# A nanobody against a RelE family toxin

Our target is a type II toxin-antitoxin system RelE family toxin from Ferroplasma acidiphilum.

Target sequence: MTFEIVLTNEAENFIKKCDKDIRNRILKSIRRLEDDPEIEKPLTSILTGLWSLRIVDYRAIYQIKNNKLTVVVIKIGHRKNVY

Starting nanobody, numbered sequentially along the chain: EVQLVESGGGLVQAGDSLRLSCTASGRDSNPSTMAWFRQAPGKEREFVSVINRLLGITDYADSVRGRFSISADSAKNTVYLQMNSLKPEDTAVYYCAVLGFRLRPRSLAVDEVNHWGQGTQVTVSS

A model of the two together, with the target as the first chain:
């Protein structure tokens, strides 16, 4: 079962501003969600319904739309200020 | 808001080539995922080709695969459609389109389009 990956404008803008090596690393990690969107643990409390993918110094916050087989990457940022 | 301007349409004979251009402009937008659609008289608008300009990933409708080629010029914010071996059934208004970022762009439905251009007419005579 393969999920489609879609980025919000905010997430797209972040990767556009990254240098090529960082962008490729981030996208390589995000591609893992195509086959296993639950590879990480879900977020809890006020962030319930969201997930966080760990990418070295970066984090990608995403939602899983199971009924549409889609992962929506909402935000990407440095791990210390992404939440 | 993004503005899309198509150009390069015209009247050609079967077997000819034609190159369409689409230039995106606007105060707040630099879309990565852009596409071409077409609409023949009396038919529904249909997908032709898509590109993610940031990743260089493309896809095509089966009816044009191997004959049409989509490309981009990052310096000019322009997407091209090279149409080779044109057939009368390629006669249509060709529309440039902008979509949300897709990691692996594929054949797309009309309702996935965020912005349309005005269209450019391509007519292929026998």
């Amino acid at each position: 079962m393969t999920f489609e990956i879609v980025l919000t404008n905010e997430a797209e803008n972040f990767i556009k501003k990254c240098d090529k090596d960082i962008r490729n690393r981030i996208l390589k990690s995000i591609r893992r969600l195509e086959d296993d969107p639950e590879i990480e643990k879900p977020l809890t409390s006020i962030l319930t319904g969201l997930w966080s993918l760990r990418i070295v110094d970066y984090r990608a916050i995403y939602q899983i739309k199971n009924n549409k087989l889609t992962v929506v990457v909402i935000k990407i940022g440095h791990r210390k200020n992404v939440y | 808001e993004v503005q899309l301007v198509e150009s390069g349409g015209g009247l050609v004979q079967a077997g000819d080539s034609l190159r369409l251009s689409c230039t995106a402009s606007g105060r707040d937008s630099n879309p990565s995922t852009m596409a071409w659609f077409r609409q023949a008289p009396g038919k529904e608008r249909e997908f032709v080709s898509v590109i993610n300009r940031l990743l260089g990933i493309t896809d095509y409708a089966d009816s044009v695969r191997g004959r049409f080629s989509i490309s981009a010029d990052s310096a000019k914010n322009t997407v091209y459609l090279q149409m080779n071996s044109l057939k009368p059934e390629d006669t249509a208004v060709y529309y440039c389109a902008v979509l949300g970022f897709r990691l692996r762009p594929r054949s797309l439905a009309v309702d996935e389009v965020n912005h349309w251009g005005q269209g450019t007419q391509v007519t292929v005579s026998s």

Every structure and binding outcome here is an in silico prediction, not a measurement.

## 1. N114D

We begin with N114D in the binder's CDR3, where Asn114 has no steady contact with the target. Modeling suggests that the binder retains about the same affinity. Asp114 makes no lasting contact either, which probably explains the indifference. The starting design remains the incumbent.

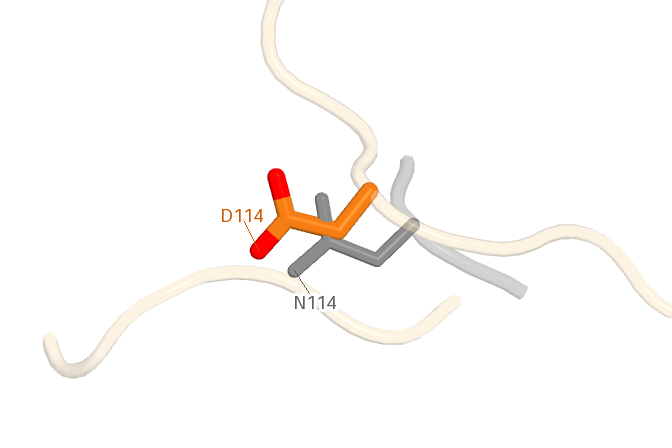
N114D, with no target residue close enough to draw; close-ups show old side chains in gray, new ones in orange and target residues in blue. Dashes in these pictures mark polar contacts in a single prediction; only those that persist from model to model count as bonds in the text.

## 2. P31N/F101R

In CDR1, Pro31 grazes the target's Glu12 and Lys16. In CDR3, Phe101 pairs backbones with target Leu7 and packs against Leu7, Glu12 and Ile15. Replacing both seems unfavorable to predicted binding, and no reliable pose emerges. Arginine may suit that largely greasy patch poorly, but we cannot separate the substitutions.

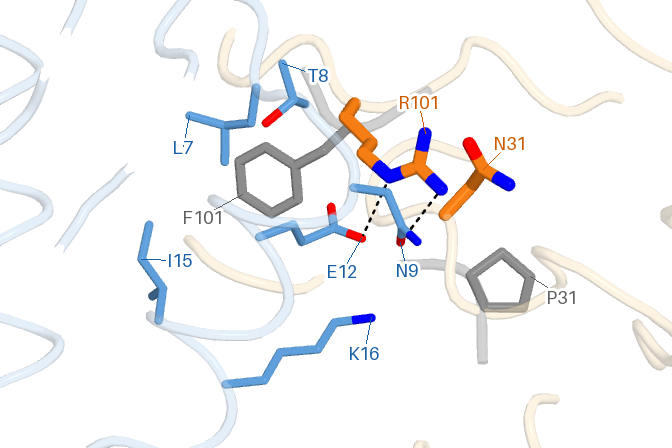
P31N/F101R, with target Leu7, Glu12, Ile15 and Lys16.

## 3. L54D/R104D

Leu54, in CDR2, rests on the target's Ile15 and Arg23. Arg104, in CDR3, lies against target Arg31 and forms a salt bridge with Glu34. In silico, two aspartates here should lower affinity sharply. The pose becomes uncertain. Losing hydrophobic packing could be responsible, as could facing Glu34 with another acid.

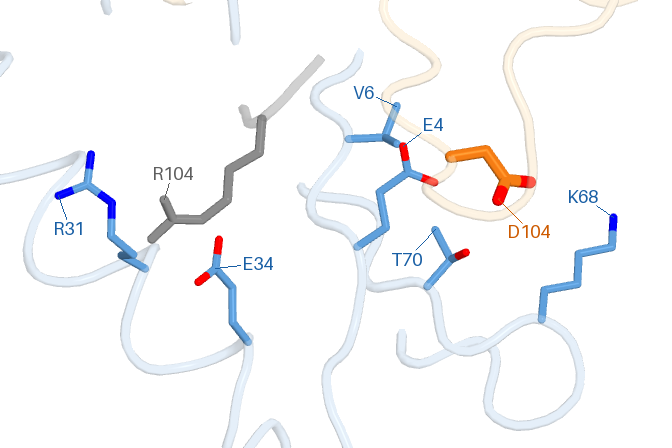
R104D laid onto the earlier design's pose, with target Glu4, Arg31 and Glu34.

## 4. G100H

Now take Gly100, a CDR3 residue with no stable hold on the target. Where it becomes histidine, predicted affinity climbs. His100 packs against Val6 on a target strand, presumably adding contact where glycine had no side chain to offer. This variant becomes the incumbent.

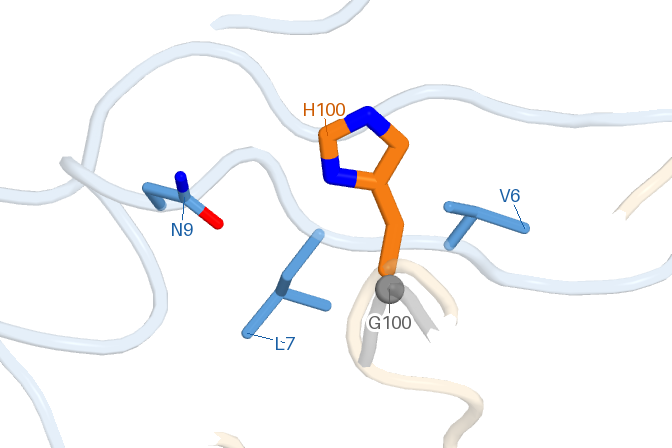
G100H, with target Val6, Leu7 and Asn9.

## 5. F101L

We return to Phe101, which sits on target Leu7, Glu12 and Ile15, and change it alone. With leucine, the modeled binder gains affinity. Leu101 keeps the backbone pairing and the packing on Leu7 and Glu12, though it lets go of Ile15.

Meanwhile, binder Leu103 gains a backbone hydrogen bond to target Arg31, and binder Arg106 a salt bridge to Glu4. Perhaps a less bulky hydrophobe lets the loop settle better. We carry F101L forward.

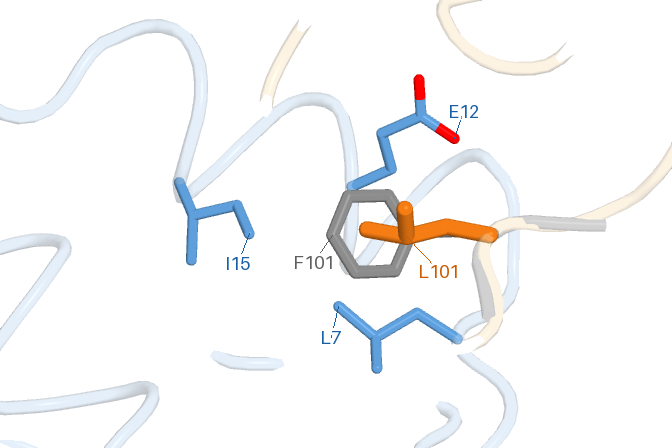
F101L, with target Leu7, Glu12 and Ile15.

## 6. L101Q/R106Y

Here we replace Leu101, which lies on target Leu7 and Glu12, together with Arg106, the partner of target Glu4. The pair appears highly unfavorable to computed binding, leaving no trustworthy pose. One substitution makes a hydrophobic contact polar and the other removes a charge, so either might be the cause.

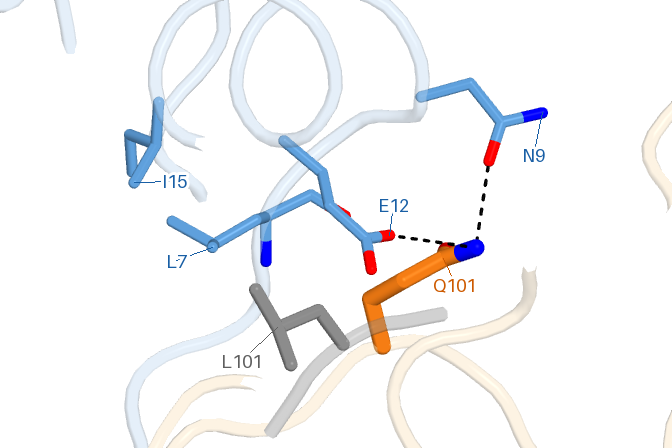
L101Q, with target Leu7, Asn9, Glu12 and Ile15.

## 7. R106K

What if Arg106, salt-bridged to target Glu4, becomes lysine? In silico, this should lower affinity. Lys106 finds no steady partner, suggesting that in this incumbent the bridge depends on arginine's reach and broad guanidinium group as well as its charge.

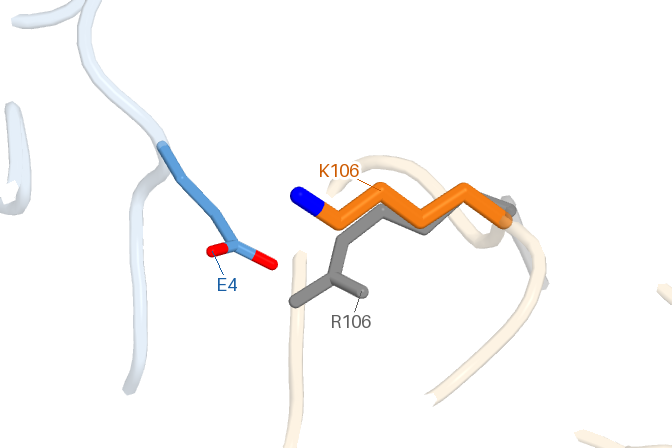
R106K, with target Glu4.

## 8. S32D

Over in CDR1, Ser32 hydrogen-bonds to the target's helical Glu12, both through the backbone and through its side chain. With aspartate here, predicted affinity plunges, and the binder cannot be placed with confidence. Trading a hydroxyl donor for a negative charge beside glutamate probably turns attraction into repulsion.

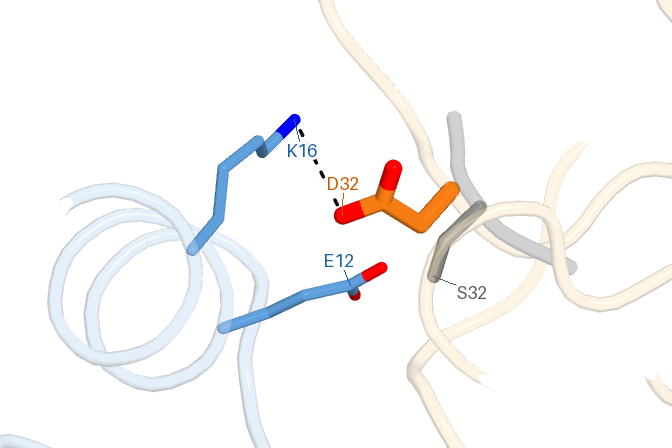
S32D, with target Glu12 and Lys16.

## 9. S32T/L55I

This variant changes Ser32, bonded to target Glu12, and CDR2's Leu55, which brushes target Leu27. Modeling suggests that the binder loses much of its affinity, with no dependable pose. Both substitutions add a branch next to the backbone, which might crowd a close fit, but neither is tested alone.

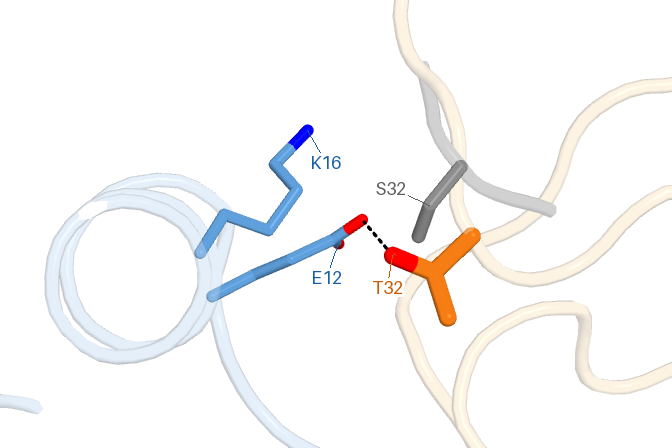
S32T, with target Glu12 and Lys16.

## 10. L54H/R104Y

In the incumbent, Leu54 lies against target Ile15, Lys16 and Arg23, while Arg104 bridges to Glu34 near target Arg31. Installing two rings seems very unfavorable to predicted binding. The pose is again unresolved. Leucine's fit, the salt bridge, or both may be needed.

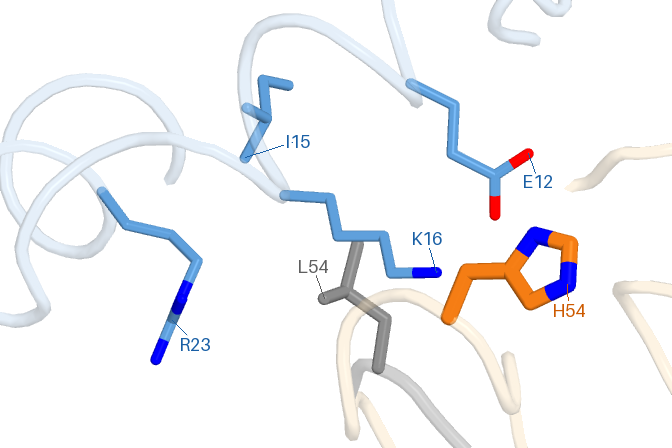
L54H, with target Glu12, Ile15, Lys16 and Arg23.

## 11. R102F

Arg102, in CDR3, packs along the target's Glu4 and Val6 and forms a salt bridge with Glu4. In silico, phenylalanine here should cut affinity severely. Phe102 only skims Ile5 and Val6, so the ring apparently replaces neither the charge pairing nor the packing.

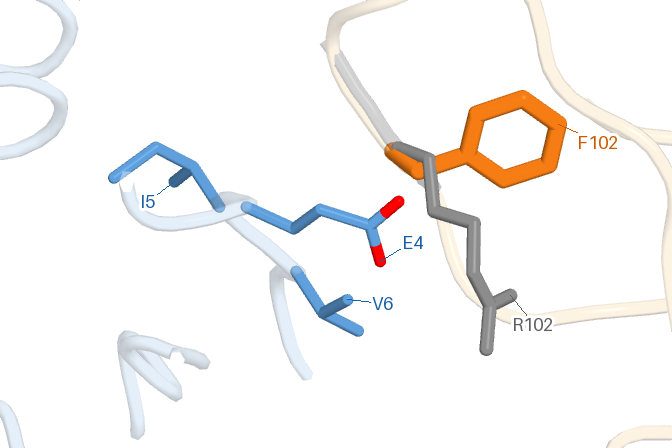
R102F, with target Glu4, Ile5 and Val6.

## 12. L103G

Next door, Leu103 pairs backbones with target Ile5, packs against Ile5 and Arg31, and makes a backbone hydrogen bond to that arginine. Where glycine replaces it, computed affinity falls steeply, and no convincing pose remains. Glycine likely removes a hydrophobic anchor and loosens the backbone that pairs with the strand.

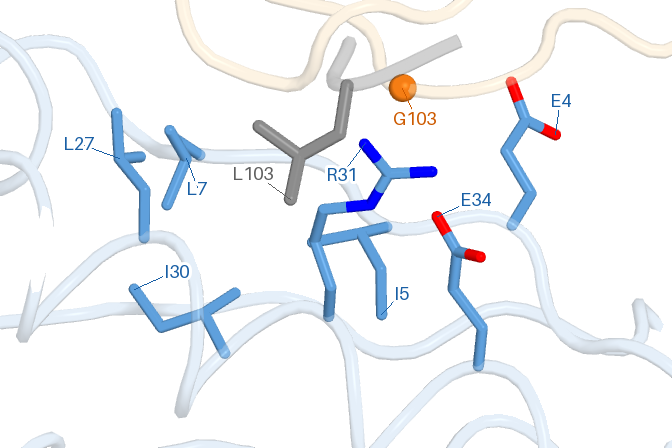
L103G, with target Ile5, Leu7, Leu27 and Arg31.

## 13. R102H

Back at Arg102, with its contacts to target Glu4 and Val6, we try histidine. The modeled binder loses a great deal of affinity. His102 still packs on both and hydrogen-bonds to Glu4, but the salt bridge is gone, and Leu103 releases target Arg31. A shorter, mostly neutral donor seems insufficient.

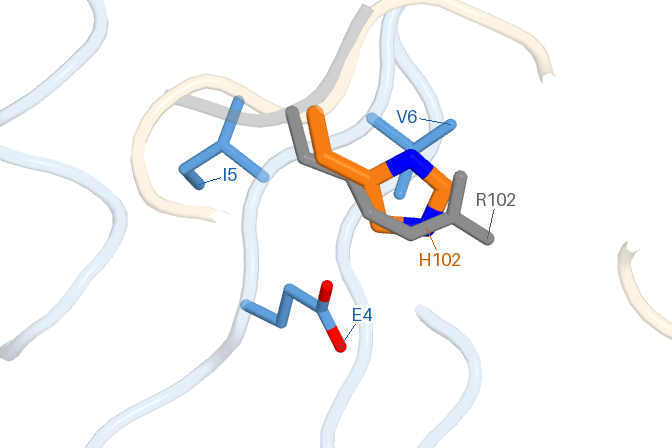
R102H, with target Glu4, Ile5 and Val6.

## 14. R102L

Leucine now takes the place of Arg102 over target Glu4 and Val6. This looks strongly unfavorable to predicted binding, and the pose is uncertain. Leucine could plausibly pack on valine, but it has nothing to offer the glutamate's charge.

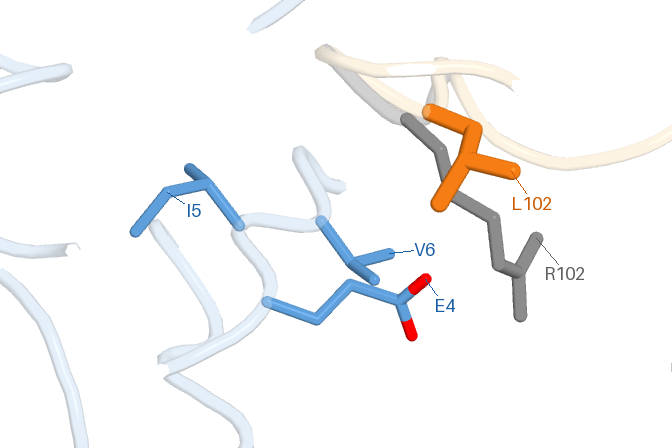
R102L, with target Glu4, Ile5 and Val6.

## 15. R102E

R102E reverses the charge that pairs with target Glu4. In silico, it should greatly lower affinity. No reliable pose is found, and the two acids would presumably repel. All these replacements point to a need for arginine's long, positive side chain, so the incumbent keeps it.

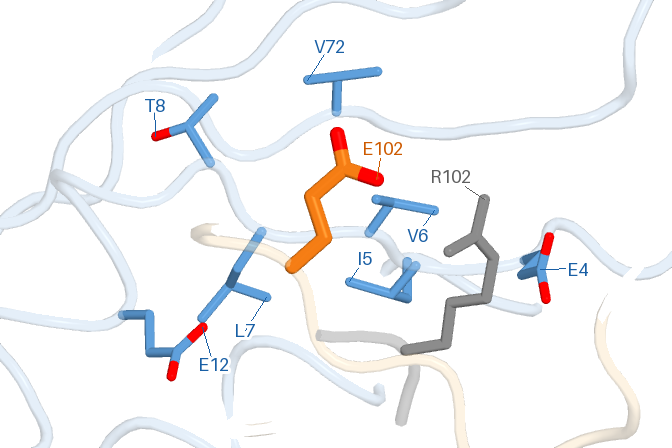
R102E laid onto the earlier design's pose, with target Glu4, Ile5 and Val6.

## 16. P31R/L101M

Pro31 makes only glancing contact with target Glu12 and Lys16, while Leu101 packs on Leu7 and Glu12. Where both substitutions are made, predicted affinity climbs.

The binder's new Arg31 packs on Asn9, hydrogen-bonds to Asn9 and Asn13, and forms a salt bridge with Glu12, despite the nearby positive Lys16. Met101 keeps the backbone pairing and extends its packing to Ile15. Some contacts lapse, including His100 with Val6 and Arg106 with Glu4. Either the polar network or methionine's flexible reach could explain the gain, and both enter the incumbent.

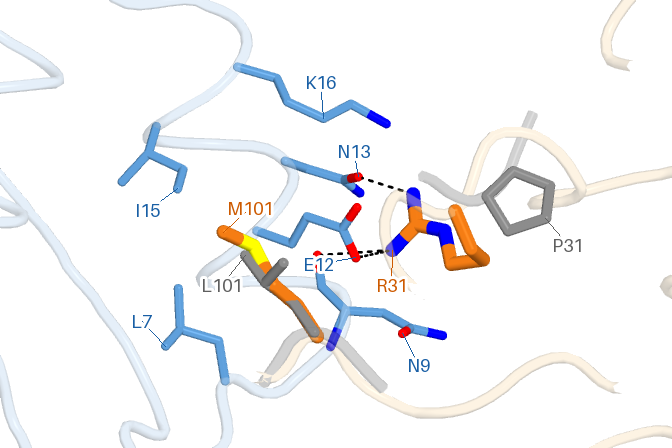
P31R/L101M, with target Leu7, Asn9, Glu12, Asn13, Ile15 and Lys16.

## 17. L103A

Leu103 now packs on target Ile5 and Leu7, still pairing backbones with Ile5. Modeling suggests that with alanine the binder loses affinity. Ala103 keeps its Ile5 contacts but not Leu7, so a methyl group probably fills too little of this hydrophobic site.

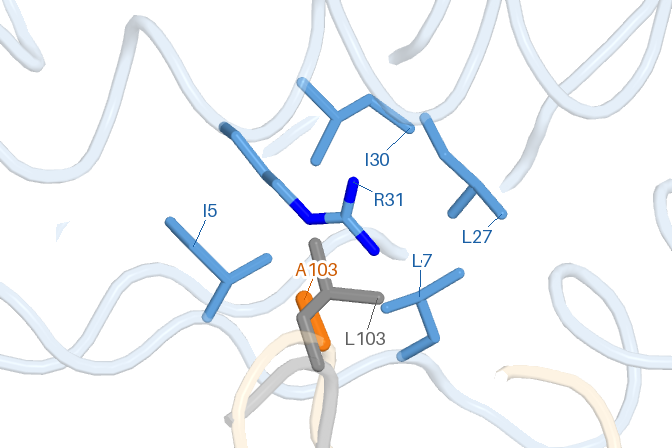
L103A, with target Ile5, Leu7 and Leu27.

## 18. R31Q/L55I

The binder's Arg31 engages target Asn9, Glu12 and Asn13, and Leu55 now packs against Leu27. Changing both appears unfavorable to computed binding. Gln31 merely grazes Asn9, Glu12 and Lys16, and Ile55 hardly reaches Leu27. Both sites loosen, so each may contribute.

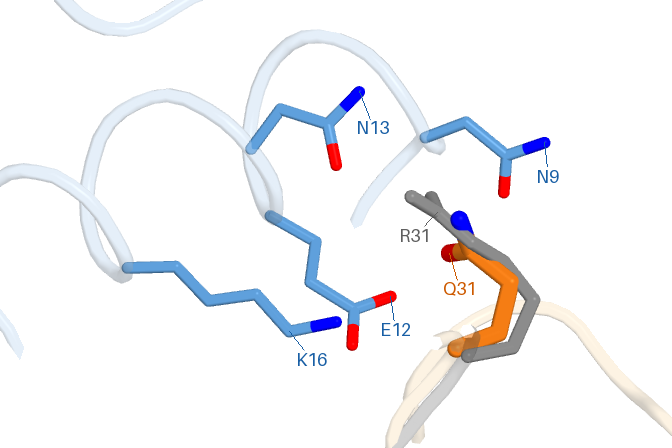
R31Q, with target Asn9, Glu12, Asn13 and Lys16.

## 19. L103Y

Here tyrosine replaces Leu103, which sits on target Ile5 and Leu7. In silico, this should lower affinity. Tyr103 keeps the Ile5 contacts and reaches target Leu27 and Arg31, but loses Leu7, while Arg104 stops packing on Glu34. The ring may be too large to sit where leucine does.

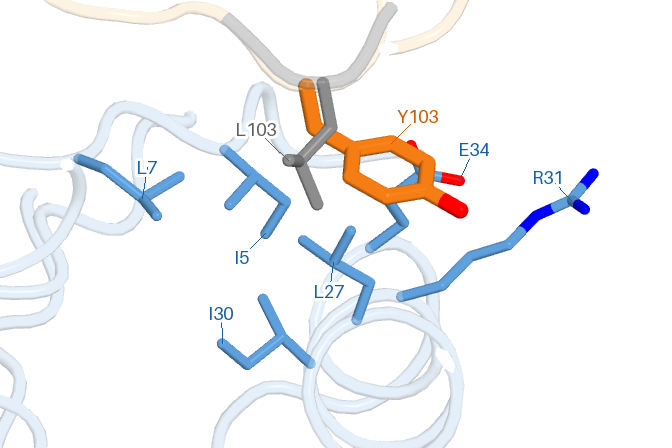
L103Y, with target Ile5, Leu7, Leu27 and Arg31.

## What this target wants

The best design is variant 16, carrying P31R/G100H/F101M relative to the start. It has a confidently modeled interface and is predicted to bind far better.

Final sequence: EVQLVESGGGLVQAGDSLRLSCTASGRDSNRSTMAWFRQAPGKEREFVSVINRLLGITDYADSVRGRFSISADSAKNTVYLQMNSLKPEDTAVYYCAVLHMRLRPRSLAVDEVNHWGQGTQVTVSS

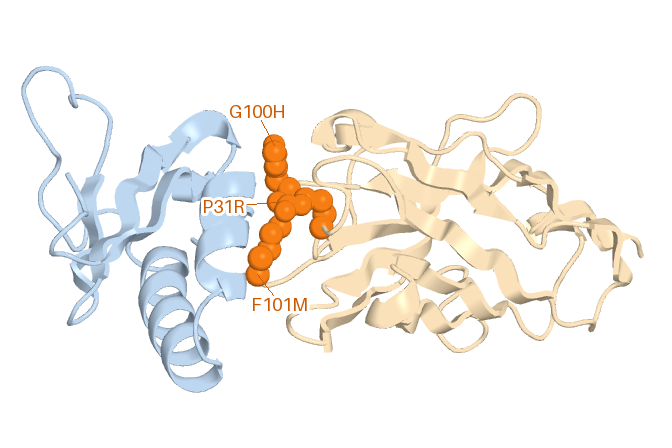
The final complex, with the target pale blue, the binder pale orange and side chains that differ from the start as orange spheres.

The predictions favor a CDR3 that runs along the target's strand, with binder positions 101 and 103 pairing backbones with Leu7 and Ile5. Position 101 does well with a nonaromatic hydrophobe, leucine or methionine, and 103 prefers leucine to anything smaller or larger that was tried. Between them, arginine is strongly favored at 102, facing target Glu4. Histidine beats glycine at 100, where it ends up hydrogen-bonding to target Asn9, and arginine beats lysine at 106, although its bridge does not persist.

Against the target's helices, the models favor the small donor Ser32 at Glu12. They also support binder Arg31 at Asn9, Glu12 and Asn13, Leu54 at Ile15, Leu55 at Leu27, and Arg104 at Glu34, though this evidence comes from paired substitutions.

Above all, the predictions advise against placing acids opposite the target's glutamates, removing the charge at 102, or stripping away the hydrophobic side chain at 103.